# Side-chain requirements of a minibinder against a PemK/MazF family toxin

## The starting design and its binding face

The starting design was a 92-residue minibinder that laid five β-strands against its target, a PemK/MazF family toxin from a type II toxin-antitoxin system. All structures and effects on binding described here were computed, and none has been tested experimentally.

Target sequence: MGTAVNRGEIWLAHVGKKRRPVLILTRSEVLEVRDLVTVAEVTTSIRGLTVEVKIDHVVVGLDSPSVINCDGLHTVTQASLTGPIGRASEDVMREVCSAINQAVGC

Starting binder sequence: SLIMGYLNISAENKKISVEVVEELEKLAEKEGIEVDVSFYAKGAVYKKDKKALKDLKNPRIFVRGHFISEKQLKEFVEKLKKKGAIVYAEIN

Structure prediction before any mutation:
């Protein structure tokens, strides 16, 4: 059963030296025709930075308090993604957009 | 036109988790819809497989499905809650 990847979903990806949750940022309609997807790391290493967006881990199906690290952006292939395991709310996605702008100096 | 619904489901024991998966299968068959079911535990994703579920202690069950209406999704959520599941639902 092939599974489409959609913006706002949380999947597992191998980023760096380990597999971790990632938030899908790329627009869903683009993913229908493009192999690469931009993601943000989801991490339990919470530092309290403005580029970290808090999520309710219980609601999104994660085991521990987590943040979306908008300084941790990666481009991966869709084939490298395993999931989905959760979804961020529209409010969270708006916060992520704001945090990304800050993280990249926009 | 269908709506995409997301369910995050947990249960206190395997029996309820098995019943949830069985109910998902029944709904999909009855309504002729396809649901995508994943189990998440200990940093790993397991696709819908009753054998894998027996070996997992308390997996998170994530469901993505196309529903006929918000009403159908809400009725399904209540059915799962009556089975003893904790359910969080979101519409895309």
């Amino acid at each position: 059963m092939g599974t489409a990847v959609n913006r706002g979903e949380i999947w597992l990806a191998h980023v760096g030296k380990k597999r971790r949750p990632v938030l899908i940022l790329t627009r869903s309609e683009v993913l229908e025709v493009r192999d690469l997807v931009t993601v943000a790391e989801v991490t339990t290493s919470i530092r309290g930075l403005t580029v970290e967006v808090k999520i309710d881990h219980v609601v999104v199906g994660l085991d521990s308090p987590s943040v979306i690290n908008c300084d941790g952006l990666h481009t991966v292939t869709q084939a490298s993604l395993t999931g989905p395991i959760g979804r961020a709310s529209e409010d969270v996605m708006r916060e992520v957009c704001s945090a990304i702008n800050q993280a990249v100096g926009c | 036109s269908l709506i995409m619904g997301y369910l995050n489901i947990s249960a206190e024991n395997k029996k309820i988790s098995v019943e949830v998966v069985e109910e998902l299968e029944k709904l999909a068959e009855k309504e002729g819809i396809e649901v995508d079911v994943s189990f998440y535990a200990k940093g790993a994703v397991y696709k819908k497989d009753k054998k894998a579920l027996k070996d997992l202690k308390n997996p998170r069950i994530f469901v993505r499905g196309h529903f006929i209406s918000e009403k159908q999704l809400k009725e399904f959520v209540e059915k799962l809650k009556k089975k003893g599941a904790i359910v969080y639902a979101e519409i895309n």

Residues belong to the binder unless identified as the target's. Phe62 rested on target Pro84, Ile85 and Gly86, while Ser38 and Lys47 hydrogen-bonded to the backbone in that region. Tyr40 and Val45 covered target Leu12, and Tyr88 met target Val58 and Val59. Salt bridges joined Arg60 to target Asp63, Arg64 to target Glu9, and Glu90 to target Arg87. Each variant was compared with its parent sequence, the best design at that point.

## Around the target's Val58 to Asp63 segment

Histidine in place of Tyr88 made no appreciable difference in silico and was not kept. The smaller ring still lay against target Val58 and Val59, suggesting that either ring could cover this patch. Elsewhere, Arg64 gained contact with target Pro84, and Glu90 lost its salt bridge.

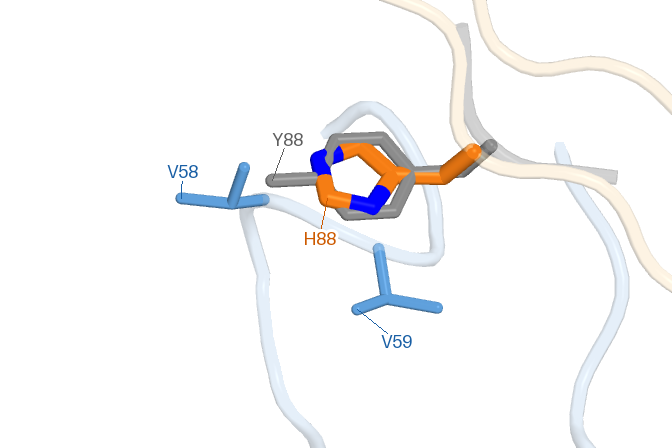
Histidine in place of Tyr88 near target Val58 and Val59, with the old side chain gray, the new one orange and target residues blue. These views use one predicted model apiece and draw its polar contacts as dashes; the description keeps to bonds found in a majority of the models.

Tryptophan in place of Arg60 was computed to be strongly unfavorable. Arginine had touched target Gly61 and paired with target Asp63, whereas tryptophan could not be placed reliably. Exchanging a flexible cation for a bulky ring probably suited this acidic site poorly.

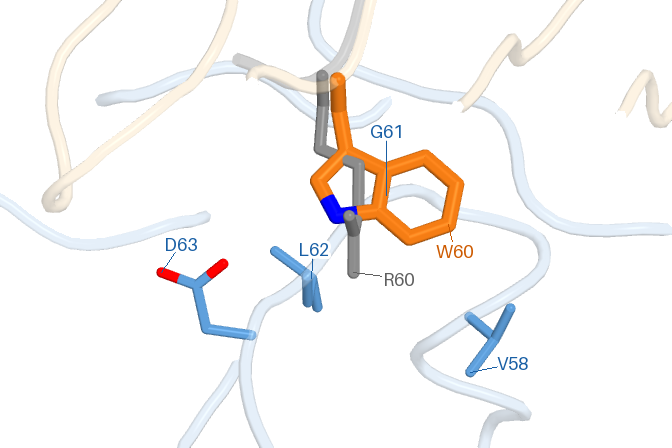
Tryptophan in place of Arg60, with target Val58, Gly61, Leu62 and Asp63.

## An outlying loop and the face of the sheet

With lysine in place of Ile68, the variant outperformed the parent sequence in silico, and the mutation was carried forward. Neither residue made a persistent target contact from this loop. Arg64 gained target Pro84 and Glu90 lost its salt bridge, but both shifts had also accompanied the neutral histidine variant, so the contacts left the gain unexplained.

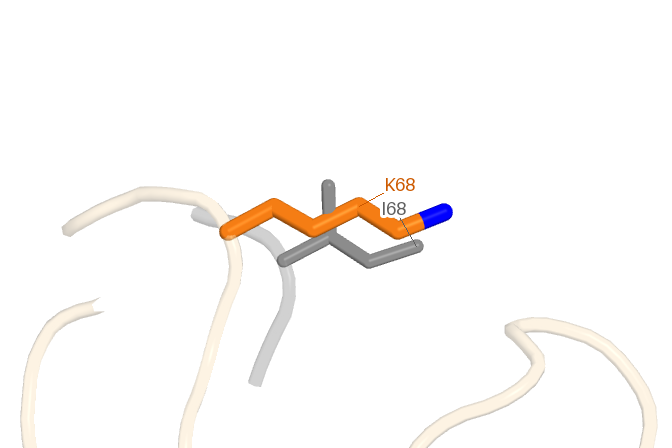
Lysine in place of Ile68, with no target residue near enough to be drawn.

Alanine in place of Asp36 left the design less likely to bind, by the model. Aspartate had only grazed target Thr3 and Pro84; alanine made no lasting contact, and Arg64 lost its contact with target Pro84. The carboxylate may have helped to position that arginine.

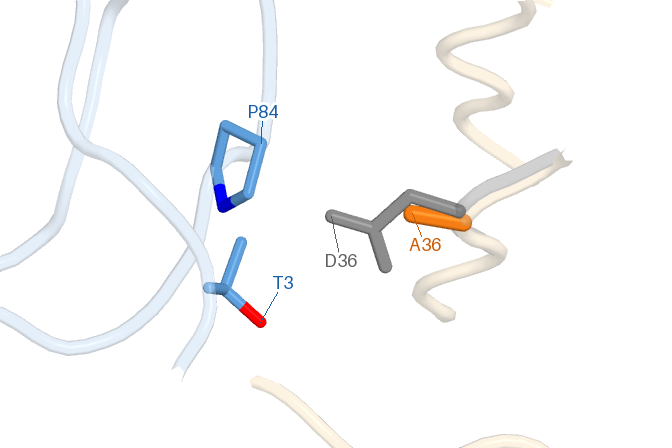
Alanine in place of Asp36, near target Thr3 and Pro84.

Glutamine in place of the binder's Glu90 was computed to be favorable and entered the parent sequence. The glutamate had by then been resting against target Ser89. Glutamine instead lay against target Arg87 and hydrogen-bonded to its backbone, plausibly because an amide can donate a hydrogen bond where a carboxylate cannot. Other gains may have contributed: Arg60 regained its salt bridge, and Arg64 and His66 reached target Met1.

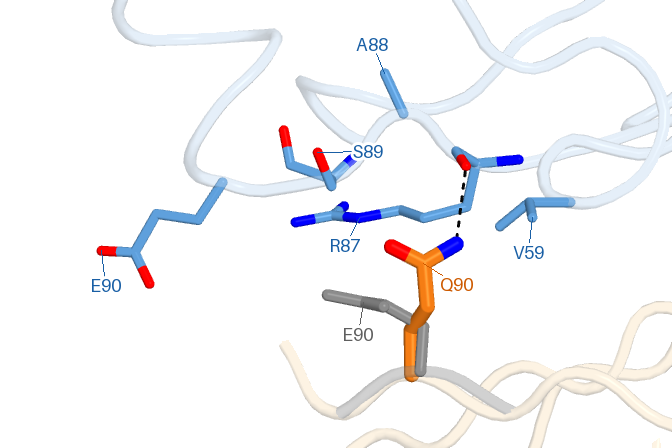
Glutamine in place of binder Glu90, with target residues including Arg87, Ala88 and Ser89.

Tyrosine in place of Ala44 performed on a par with the parent sequence in silico and was set aside. Alanine had brushed target Leu12, while the larger ring reached target Arg19. Any benefit may have been offset by the loss of the salt bridge from Arg60.

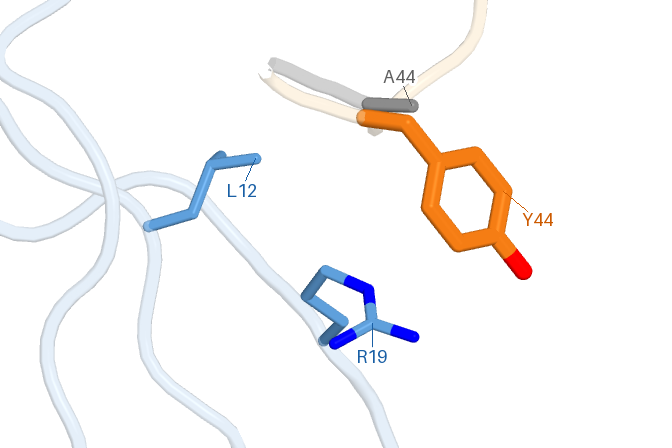
Tyrosine in place of Ala44, beside target Leu12 and Arg19.

The variant with tryptophan in place of Phe62 underperformed in silico. Phenylalanine had spanned target Pro84 through Arg87, but the indole covered only target Ile85 and Gly86. Ser38 lost its hydrogen bond to the target backbone, Arg60 lost its salt bridge and Asn8 shifted toward target Val58, as though the larger ring had disturbed the seating of the sheet.

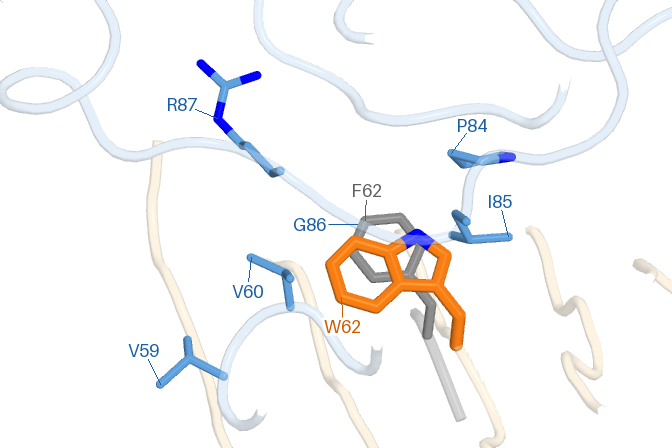
Tryptophan in place of Phe62, with target Val59, Val60 and Pro84 through Arg87.

## The target's N-terminus and the margins of the site

Lysine in place of His66 made binding more likely, by the model, and was retained. Both side chains touched target Met1, but with lysine present, Met4, Asp36 and Arg64 also closed against it. The flexible chain may have allowed the target's N-terminus to settle more fully onto the sheet.

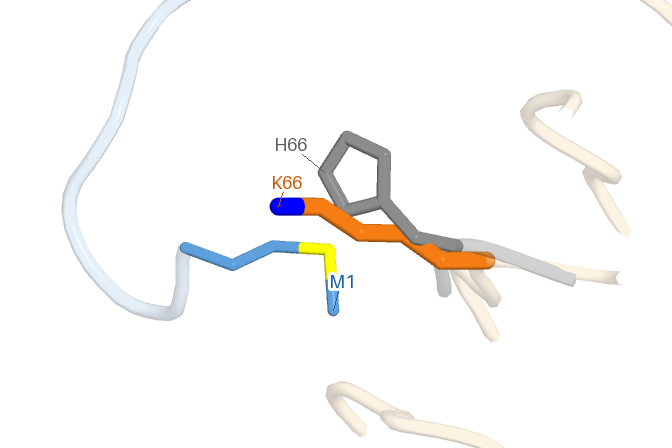
Lysine in place of His66, next to target Met1.

Leucine in place of Arg60 was computed to be unfavorable. It touched target Gly61 but could not replace the salt bridge to target Asp63, which probably left that carboxylate short of a partner. Asn8 also lost its hydrogen bond to the backbone of target Val60.

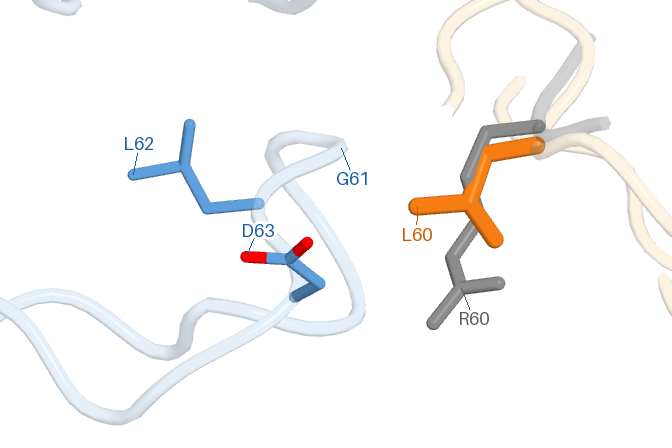
Leucine in place of Arg60, with target Gly61, Leu62 and Asp63.

Methionine in place of Asn92 left predicted binding essentially unchanged, so asparagine stayed. The hydrogen bond to target Arg87 disappeared, but methionine lay against the target's Arg87 and Glu90, and Phe62 also reached that arginine. Added packing apparently compensated for the lost polar contact.

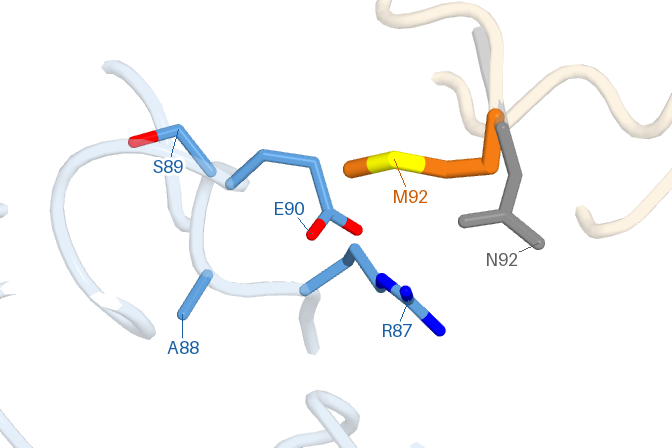
Methionine in place of Asn92, alongside target Arg87 through Glu90.

With tyrosine in place of Glu34, the design underperformed in silico. Tyrosine preserved the contact with target Met1 and added a hydrogen bond to the backbone of target Gly2. However, Asp36 and Arg64 no longer packed against target Met1, suggesting that the ring had disrupted a more useful arrangement.

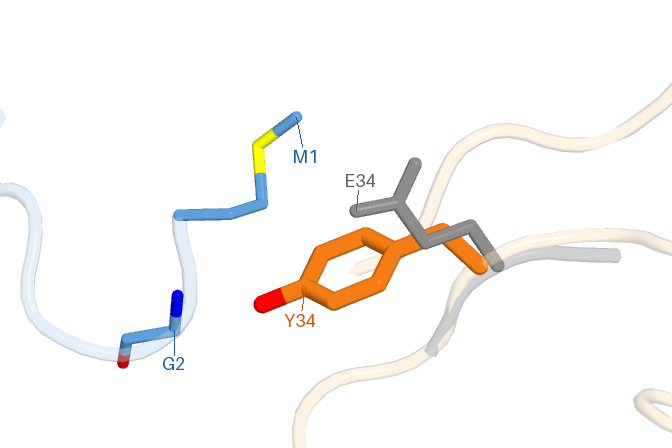
Tyrosine in place of Glu34, near target Met1 and Gly2.

Valine in place of Met4 lowered the modeled likelihood of binding. Methionine had reached target Met1, and the short, branched valine seemed unable to. Asp36 lost that contact too, while hydrogen bonds from Arg64 to target Gly2 and from Asn8 to target Val60 disappeared.

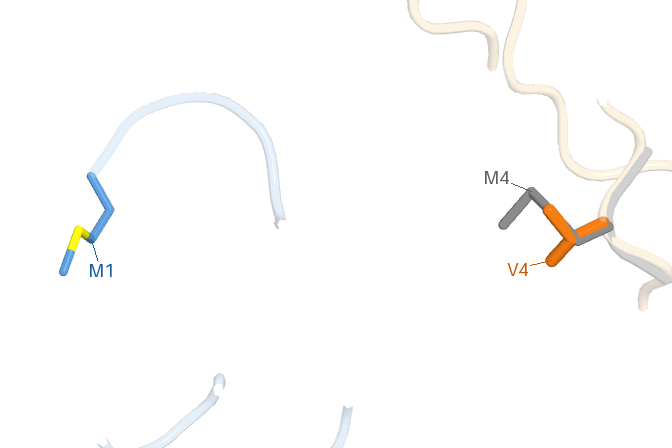
Valine in place of Met4, with target Met1.

## Opposite target Asp63

Asparagine in place of Arg60 was computed to be neutral, and the parent sequence kept arginine. Hydrogen bonds to target Asp63 and the backbone of target Gly61 replaced the salt bridge, implying that an uncharged polar partner could suffice. Asn8 lost its bond to target Val60 and Val45 its contact with target Thr82, without evident net cost.

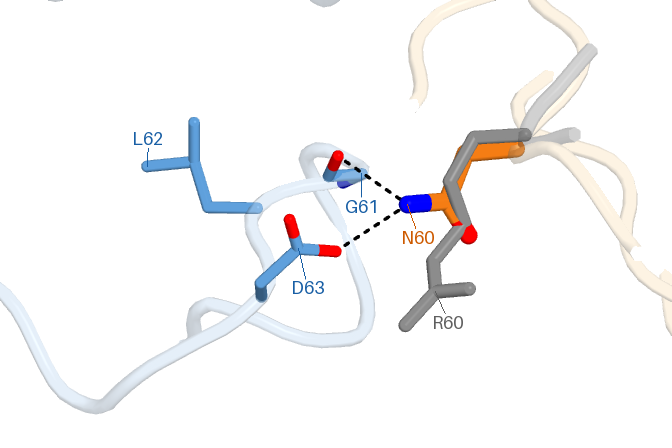
Asparagine in place of Arg60, beside target Gly61, Leu62 and Asp63.

Glycine in place of Arg60 underperformed in silico. With no side chain, the position offered nothing to target Asp63. Tyr40 and Val45 also left target Leu12, while Tyr40 met target Gly61 and Ala44 met target Leu12 and Arg19, a pattern suggesting that the binder had shifted.

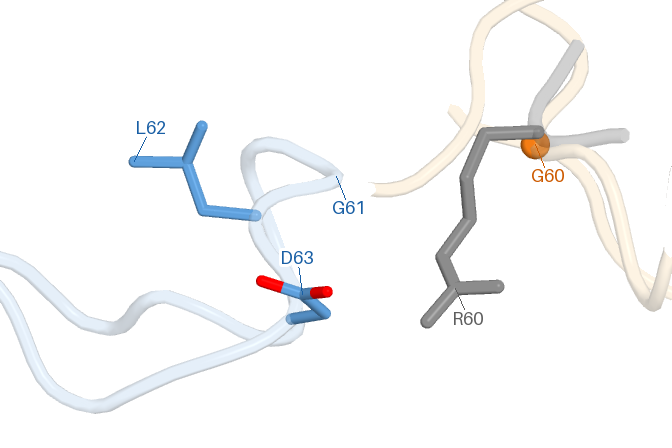
Glycine in place of Arg60, near target Gly61, Leu62 and Asp63.

## Around target Glu9 and the Pro84 to Arg87 segment

Phenylalanine in place of Asp36 gave a variant less likely to bind, by the model. Aspartate had lain against target Met1 and Gly2, whereas the ring met target Pro84. Val45 lost target Leu12 and Thr82, and new contacts from Asn8, Lys42 and Tyr46 apparently did not make up for the rearrangement.

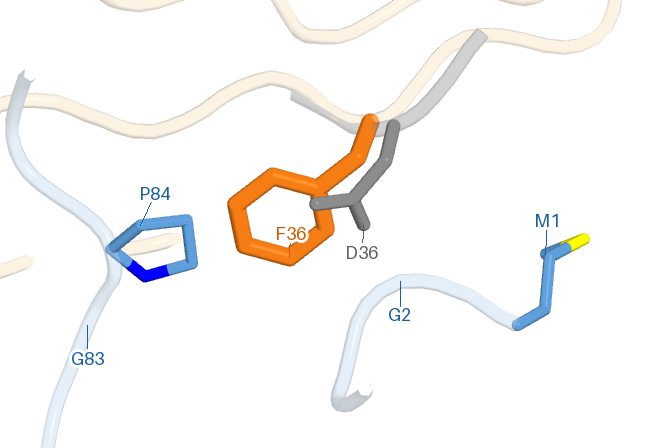
Phenylalanine in place of Asp36, with target Met1, Gly2, Gly83 and Pro84.

Methionine in place of Arg64 underperformed by a wide margin in silico. Arginine had formed a salt bridge with target Glu9 and hydrogen-bonded to the backbone of target Met1, Gly2 and Ala4. Methionine, lacking both charge and side-chain donors, kept only the contact with target Pro84, and Tyr6, Asn8 and Asp36 lost contacts as well. The guanidinium group thus appeared to organize this part of the interface.

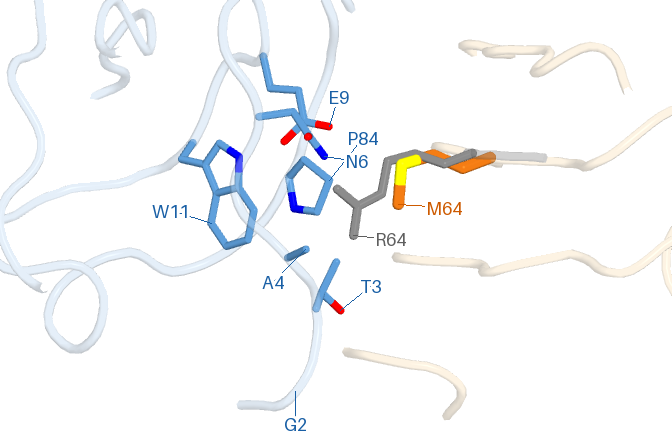
Methionine in place of Arg64, with target residues including Gly2, Ala4, Glu9 and Pro84.

Tryptophan in place of Tyr6 was about as likely to bind as the parent sequence, by the model, and was not adopted. Tyrosine had touched target Glu9 and Arg87 and hydrogen-bonded to the latter. Tryptophan stayed against the arginine but bonded to the glutamate, while a hydrogen bond to target Arg87 passed from Asn92 to Gln90. These exchanges seemed to balance.

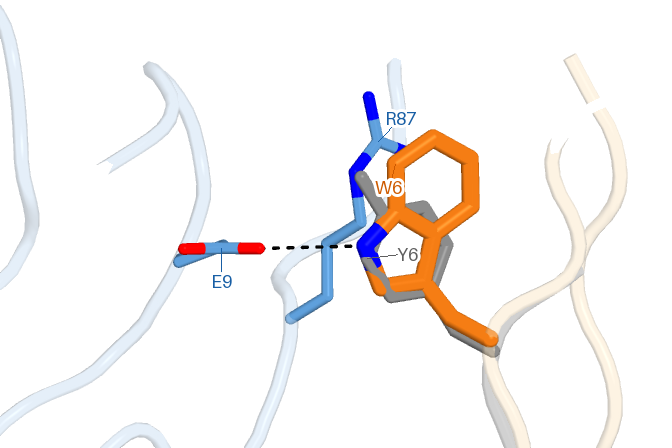
Tryptophan in place of Tyr6, with target Glu9 and Arg87.

Tryptophan in place of Phe62, now in the parent sequence carrying Lys66, was computed to be strongly unfavorable. This time the indole kept phenylalanine's contacts with target Pro84 through Gly86 and added target Arg87. Yet Met4 lost target Met1, and Asn8 moved from target Val60 to target Val58. As before, the cost of the larger ring seemed to fall on the surrounding interface.

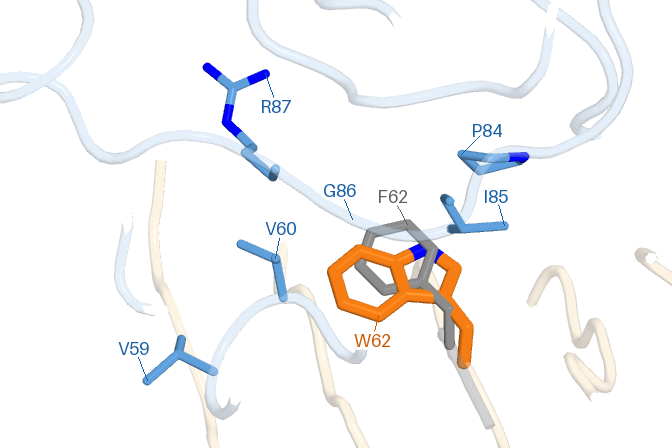
Tryptophan in place of Phe62, shown with target Val59, Val60 and Pro84 through Arg87.

Serine in place of Asp36 underperformed in silico. It only skimmed target Met1 and Gly2, against which aspartate had packed, and Asn8 lost its bond to target Val60. Taken with alanine and phenylalanine, this suggested a need for aspartate's particular size or charge.

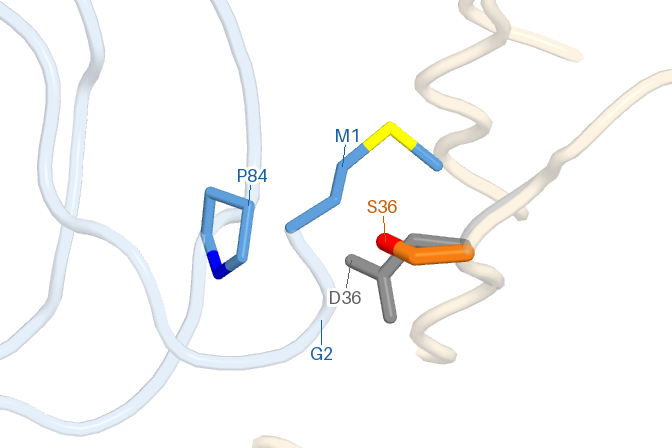
Serine in place of Asp36, near target Met1, Gly2 and Pro84.

## The interface as a whole

The best design carried lysine in place of Ile68, glutamine in place of Glu90 and lysine in place of His66. It far outperformed the starting design in silico, and its interface was predicted with confidence.

Final binder sequence: SLIMGYLNISAENKKISVEVVEELEKLAEKEGIEVDVSFYAKGAVYKKDKKALKDLKNPRIFVRGKFKSEKQLKEFVEKLKKKGAIVYAQIN

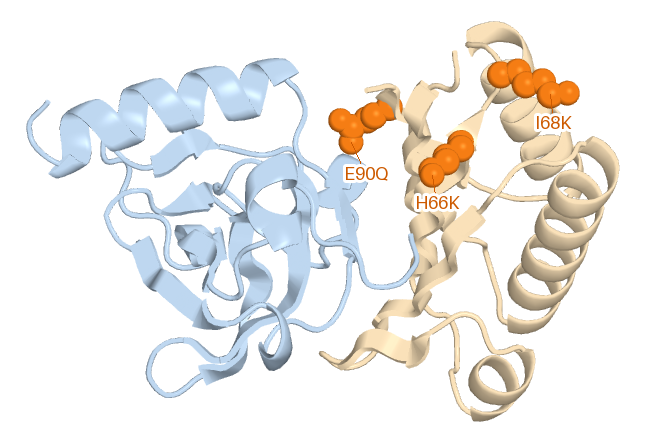
The final complex, with the target pale blue, the binder pale orange and the side chains that differ from the start as orange spheres.

The predictions favored an interface carried by positions 64, 62 and 60. Arginine at 64 engaged target Glu9 and the N-terminal backbone, and phenylalanine at 62 fitted target Pro84 through Gly86. Position 60 called for a polar partner for target Asp63, either arginine or asparagine. Around target Met1, the model preferred Met4, Glu34, Asp36 and Lys66. It also favored glutamine at 90, bonded to the backbone of target Arg87, and lysine at 68, which had no lasting target contact. Positions 6, 44, 88 and 92 each tolerated the one alternative tried, while the contacts from Ser38, Tyr40, Val45 and Lys47 went untested by mutation.

The predictions argued against removing the arginine at 64, enlarging the ring at 62, placing a hydrophobic residue or glycine at 60, replacing Asp36, shortening Met4 or introducing tyrosine at 34. A new contact at the mutated position was often of no predicted benefit when established contacts nearby were lost.